User: The target is a type II toxin-antitoxin system RelE/ParE family toxin from Phenylobacterium aquaticum.

Target sequence: MRVRFTRRAFNDLMAQVDWLEQFSPDAARRASQSIQDTLAWLADYPLAAPRVDADHRDVAVRFGRDGFFIRYRIDREDLVVVRVFHGRQAR

Starting minibinder: MKKSEKELYDLIEKFLSVESKTPEQKEELGKLAHKILSAKTKVDFDDKYSDTFEDVMFKHLAISANPQKISEEEYESAKEALKKLKAILESMN

All structures and outcomes here come from a structural model, so they are plausible predictions that no measurement has verified.

What does M57Q do in the binder's third helix?

Advisor: It scores level with the starting design, which remains the current lead. Glutamine lies against target F5 and F10 just as methionine does, so the position seems to tolerate a long polar side chain. Nearby, binder L61 gains contact with F10, while binder E54 and F58 lose some packing on the target's strand.

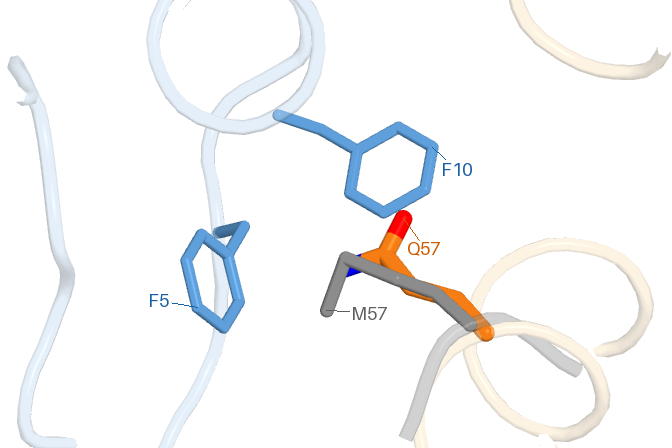
M57Q beside target F5 and F10, with the old side chain in gray, the new one in orange and target residues in blue. In every panel, a dashed line is a polar contact in that particular model; the text follows the consensus of the predictions, so the two can differ.

User: What about G30Y+L37Q, both in the second helix?

Advisor: The pair ranks far worse, and the model finds no reliable bound arrangement. Binder L37 normally covers target F10 and M14, a greasy patch that may suit glutamine poorly. Tyrosine also adds bulk where glycine only grazes target R29, so either change could be responsible.

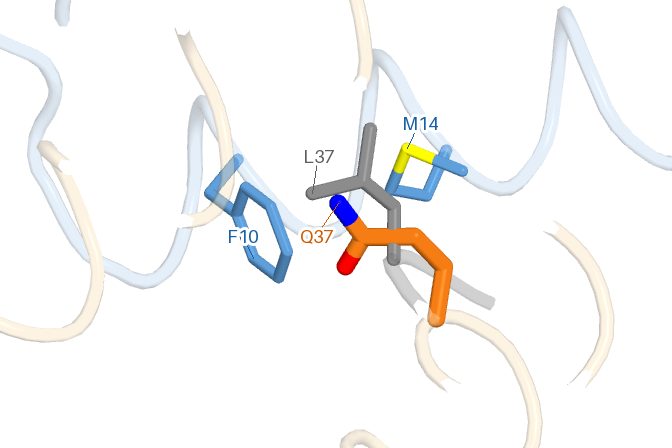
L37Q with target F10 and M14.

User: And F45H+E54F?

Advisor: This scores far below the current lead, again without a dependable placement on the target. In the lead, the backbone of binder loop residue F45 hydrogen-bonds to target R7, and E54 in the third helix forms a salt bridge with target R4. Phenylalanine cannot pair with that charge, though its effect is inseparable from the histidine's.

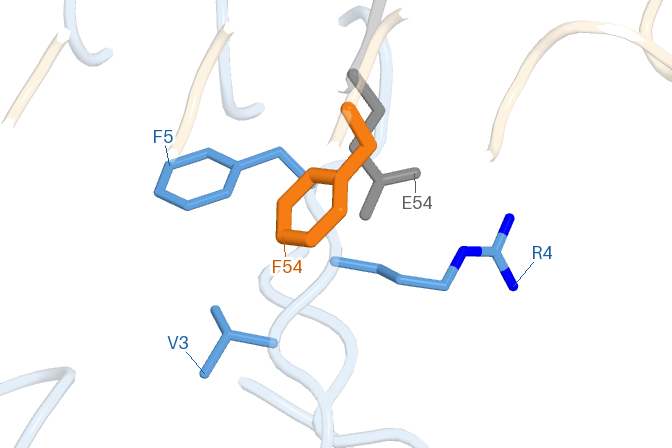
E54F with target V3, R4 and F5.

User: How does E27F+F45P+S64E fare?

Advisor: It is inferior by the score. Binder position 27 gives up its salt bridge with target R29. Proline, which has no backbone NH, loses the loop's hydrogen bond to target R7, and binder D47's salt bridge there also goes. E64 bonds to target S32 in place of serine's backbone bond to R29, while binder A65 and N66 lose their bonds to target Q33.

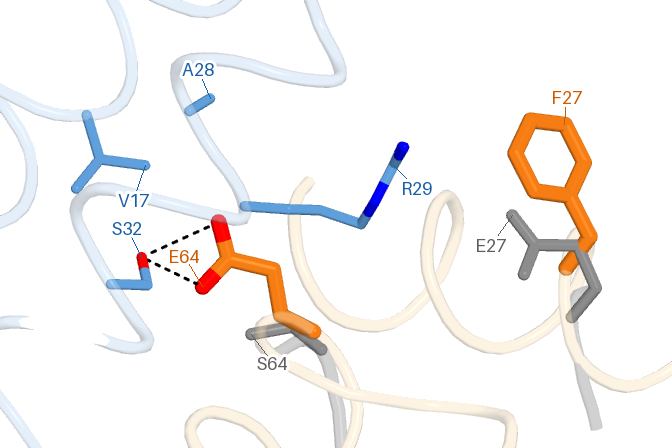
S64E and E27F with target V17, A28, R29 and S32.

User: What happens with D44E+F58A+S64F?

Advisor: The design ranks worse. F64 keeps the backbone bond to target R29 and adds packing against target V17, A28, R29 and S32. However, alanine at binder position 58 cannot cover target V3, R4 and F5 as phenylalanine does, a loss that may outweigh the gain. Loop position 44 only brushes target R7 with either acid.

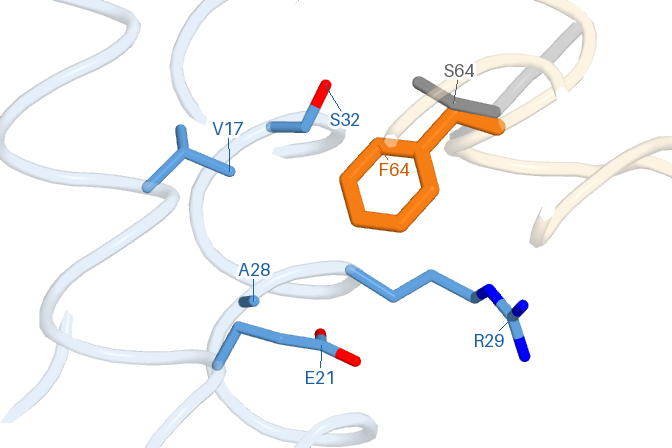
S64F with target V17, E21, A28, R29 and S32.

User: And K48D+Y49M+E54N, in the loop and third helix?

Advisor: This scores above the starting design and becomes the current lead. Two loop positions that had no stable contact now engage: D48 forms a salt bridge with target R7, replacing binder D47's, and M49 packs against target F5 and T6 while its backbone bonds to R4. N54 gives up the R4 salt bridge but still lies along that residue and hydrogen-bonds to the backbone of F5. An amide suits an exposed strand edge, although no one change can take the credit.

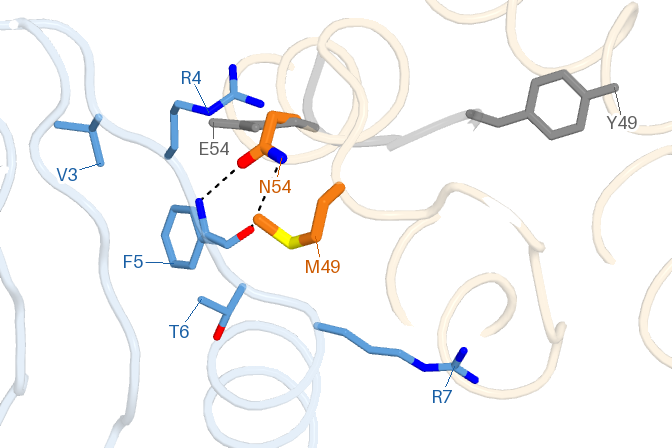
E54N and Y49M with target V3, R4, F5, T6 and R7.

User: What does F58I do on that background?

Advisor: It ranks better and is carried forward. In the preceding lead, binder F58 rests only on target V3, whereas isoleucine reaches both V3 and F5. The compact, branched hydrophobe probably fits this part of the strand more closely than a flat ring.

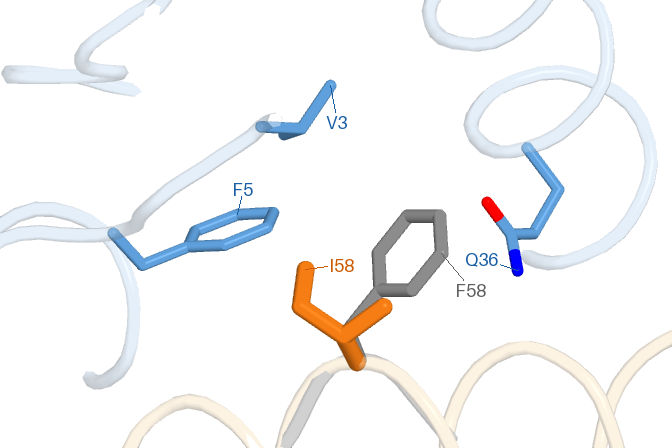
F58I with target V3, F5 and Q36.

User: What about M49G+N54R+A62G?

Advisor: It is far inferior by the score, and no trustworthy complex emerges. Glycine removes the binder side chain lying on target T6 and R7. Arginine replaces the amide that bonds to target F5 and puts positive charge near target R4. Binder A62 hardly meets target Q36, but glycine there could loosen the third helix.

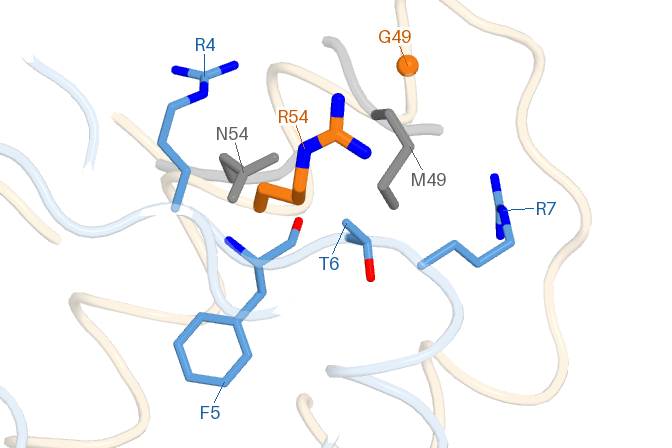
N54R and M49G with target R4, F5, T6 and R7.

User: And S38K+N54E?

Advisor: That scores far below the current lead. E54 regains the salt bridge with target R4 but loses the bond to F5's backbone. In the second helix, K38 trades serine's hydrogen bond with target D18 for packing there and a salt bridge with target E21. Binder H34 shifts from target V17 and D18 to bond with E21. New charge pairs apparently do not make up for the lost contacts.

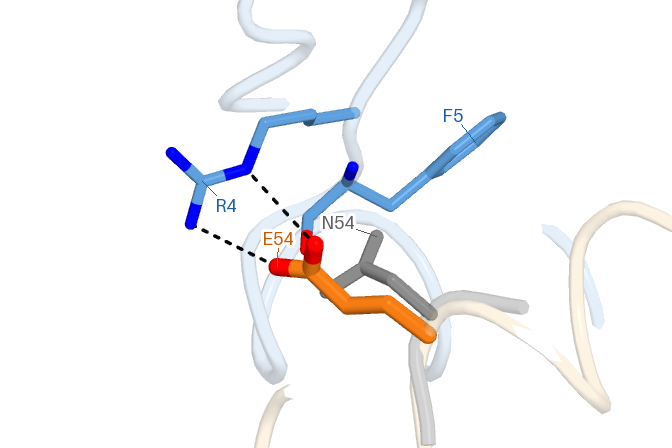
N54E with target R4 and F5.

User: How does G30R+I58T do?

Advisor: It ranks far worse. Threonine is branched like isoleucine but smaller and polar, and it loses the packing on target V3 and F5. R30 makes little contact with target R29, though it brings a like charge close. Binder S64, A65 and N66 also lose their hydrogen bonds to target R29 and Q33.

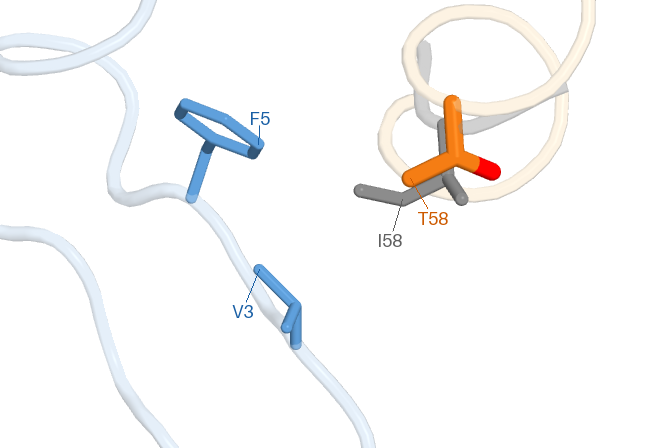
I58T with target V3 and F5.

User: What about A65V alone, at the end of the third helix?

Advisor: The score falls far below the current lead's. Valine still sits on target S32 and Q33, but the backbone bond to Q33 disappears. Along the same helix, S64, L61 and I58 lose contacts with target R29, L13 and V3, respectively. The extra bulk probably props the helix away from the target.

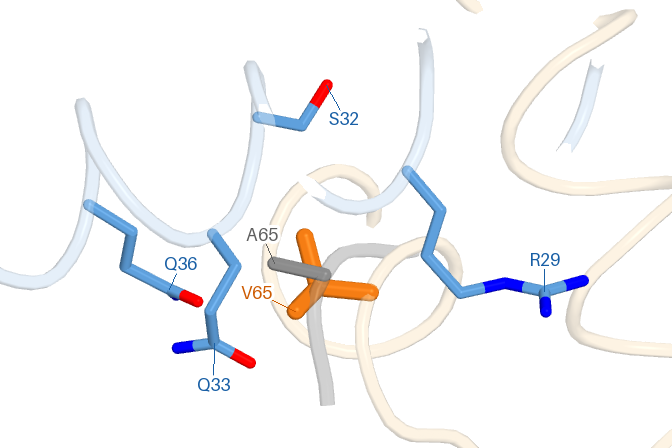
A65V with target R29, S32, Q33 and Q36.

User: And G30N alone?

Advisor: It is inferior by the score. Asparagine adds a hydrogen bond to target R29, and binder V43 and D44 pick up target R7, but binder S64 loses its backbone bond to R29. A side chain at position 30 may disturb how that arginine meets the third helix.

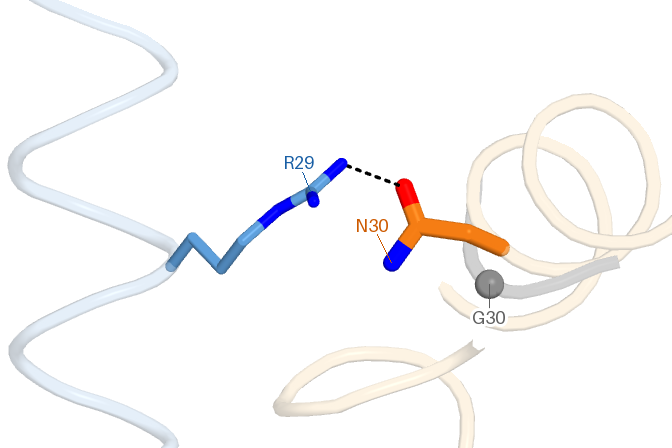
G30N with target R29.

User: What comes of H34F+V43I+L61S?

Advisor: The combination ranks far worse. In the second helix, F34 spreads over target M14, V17, D18 and E21 but cannot make histidine's hydrogen bond to D18. In the third, serine abandons leucine's hydrophobic contact with target L13. Either loss could matter, while loop position 43 has little contact before or after.

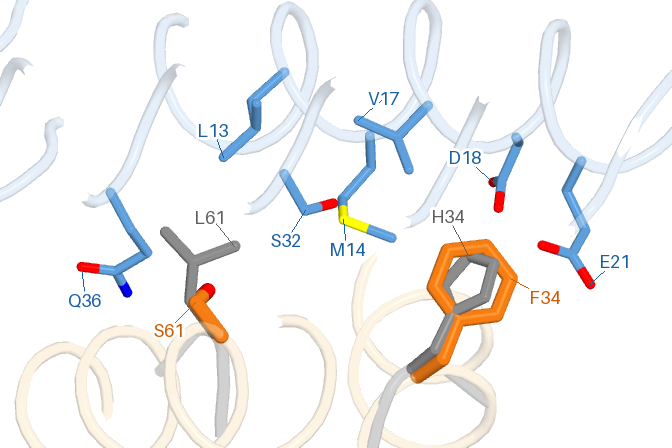
H34F and L61S with target L13, M14, V17, D18, E21, S32 and Q36.

User: And K40Y+S64P?

Advisor: This scores far below the current lead. Y40, in the second helix, removes a positive charge near target R7, bonds to it through the backbone and packs on both R7 and F10. P64 loses the backbone bond to target R29, and binder N66 and P67 lose their contacts with target Q33 and R29. Proline may distort the helix end, hiding any benefit from tyrosine.

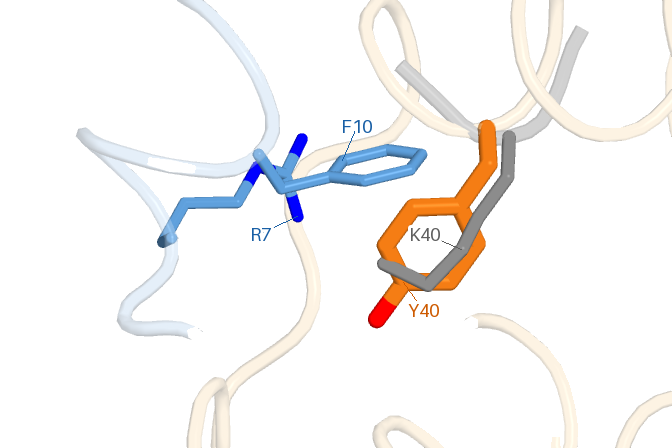
K40Y with target R7 and F10.

User: What about M49R+L61A?

Advisor: By the score, it is far inferior. R49 loses methionine's packing on target T6 and R7 and its backbone bond to R4, plausibly because this arginine-rich stretch repels it. Alanine at binder position 61 is too short to reach target L13, so two hydrophobic contacts go together.

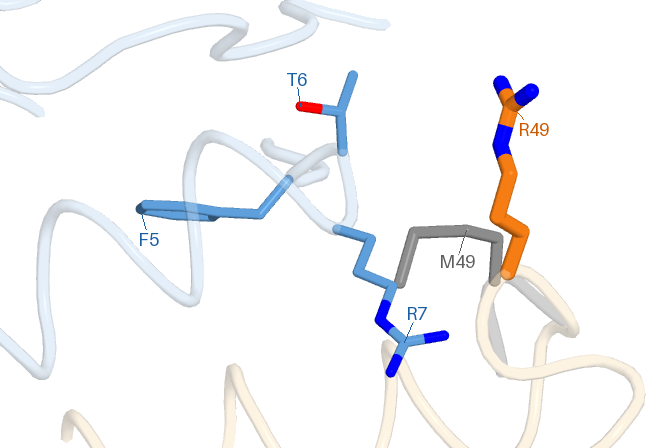
M49R with target F5, T6 and R7.

User: How does S38K+V43F+N66T turn out?

Advisor: It ranks far worse. K38 again loses the hydrogen bond to target D18, and binder H34 again leaves target V17. T66 touches target Q33 without asparagine's hydrogen bond, and the backbone bonds of binder S64 and A65 vanish too. F43 adds a backbone bond to target R7, evidently not enough to compensate.

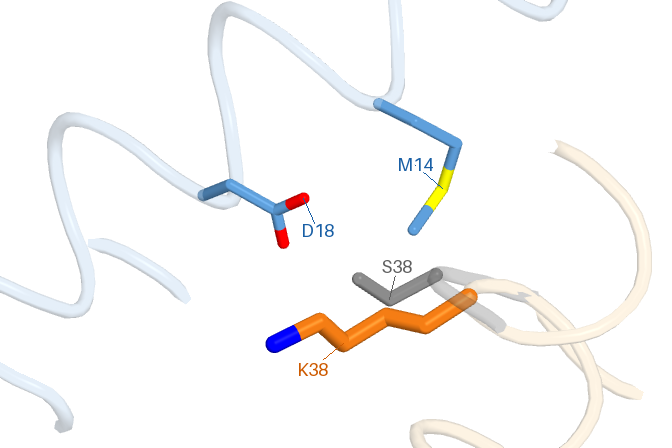
S38K with target M14 and D18.

User: What does M57R do?

Advisor: It scores about the same, so the current lead keeps methionine. Arginine preserves the packing on target F10 and adds a hydrogen bond to the backbone of target F5. As with glutamine, the carbon stretch of a long side chain seems able to stand in for methionine.

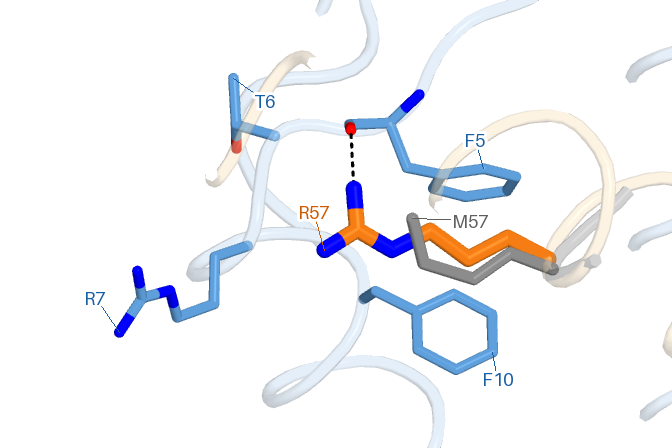
M57R with target F5, T6, R7 and F10.

User: And F53E+I70K?

Advisor: The pair is superior by the score and becomes the current lead. In the third helix, F53 has no lasting target contact, whereas E53 forms a salt bridge with target R7, taking over from binder D48. Binder M49 gains target F10 but loses its backbone bond to R4. Loop position 70 stays off the interface, so E53 is the likelier cause, though an indirect effect of lysine is possible.

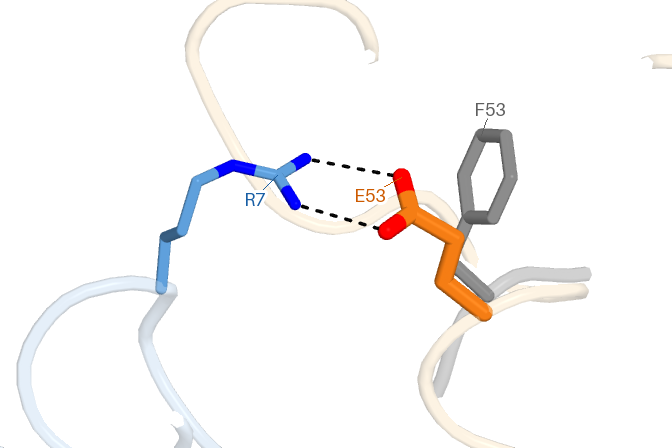
F53E with target R7.

User: What about K40A+F45G+N66S?

Advisor: It ranks about even and is not kept. A40 still touches target F10 and removes the like charge near R7. Binder G45 and D47 gain hydrogen bonds to that arginine. S66 preserves asparagine's bond to target Q33, but binder A65 loses its own, so gains and losses may cancel.

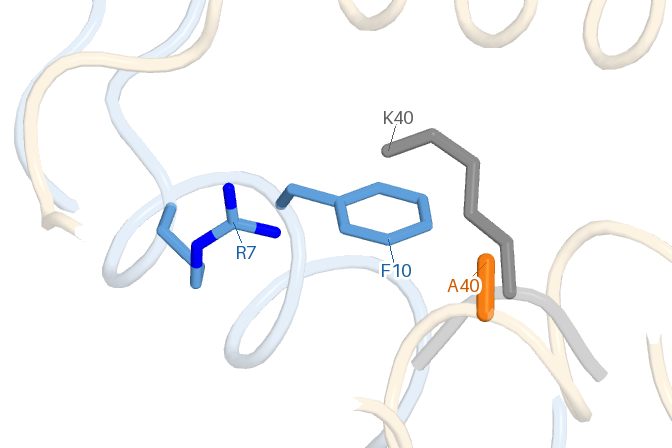
K40A with target R7 and F10.

User: Which design is best overall?

Advisor: The one carrying K48D+Y49M+F53E+E54N+F58I+I70K ranks far better than the start and has a confidently predicted interface.

Its sequence: MKKSEKELYDLIEKFLSVESKTPEQKEELGKLAHKILSAKTKVDFDDDMSDTENDVMIKHLAISANPQKKSEEEYESAKEALKKLKAILESMN

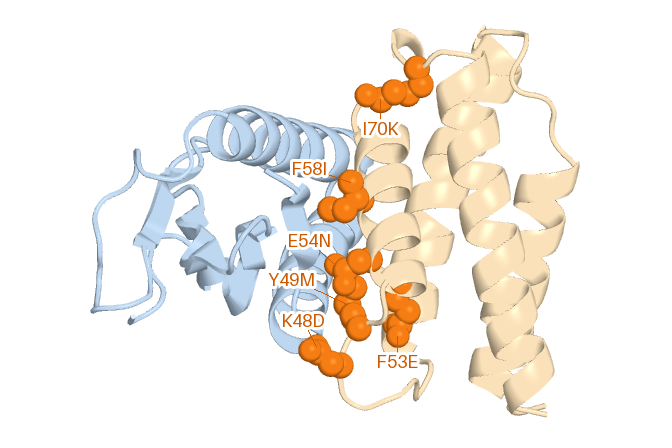
The final complex, with the target in pale blue, the binder in pale orange and side chains that differ from the start as orange spheres.

User: What does this target want from a binder?

Advisor: The predictions favor hydrophobic cover bordered by well-placed polar groups. Binder L37 and T41 cover target F10 and M14, M49 lies over T6, R7 and F10, and L61 meets L13. Isoleucine is preferred to phenylalanine at binder position 58, against target V3 and F5, while position 57 accepts methionine, glutamine or arginine.

The target's arginines pair with acids: binder D51 with R4, E53 with R7 and E27 with R29. The best design also uses binder N54 to bond to the target's strand, and H34 and S38 to bond to target D18. Small residues at binder positions 30, 64 and 65 appear to let the third helix settle against target R29 and Q33, helped by asparagine or serine at 66.

The clearest changes to avoid are valine at binder position 65 and asparagine at 30, each unfavorable alone. Combined changes suggest, less firmly, avoiding small or polar residues at 58 and 61, glutamine at 37, arginine at 49 or 54, lysine at 38 and proline at 64. An added contact often brings no predicted gain when existing ones are lost with it.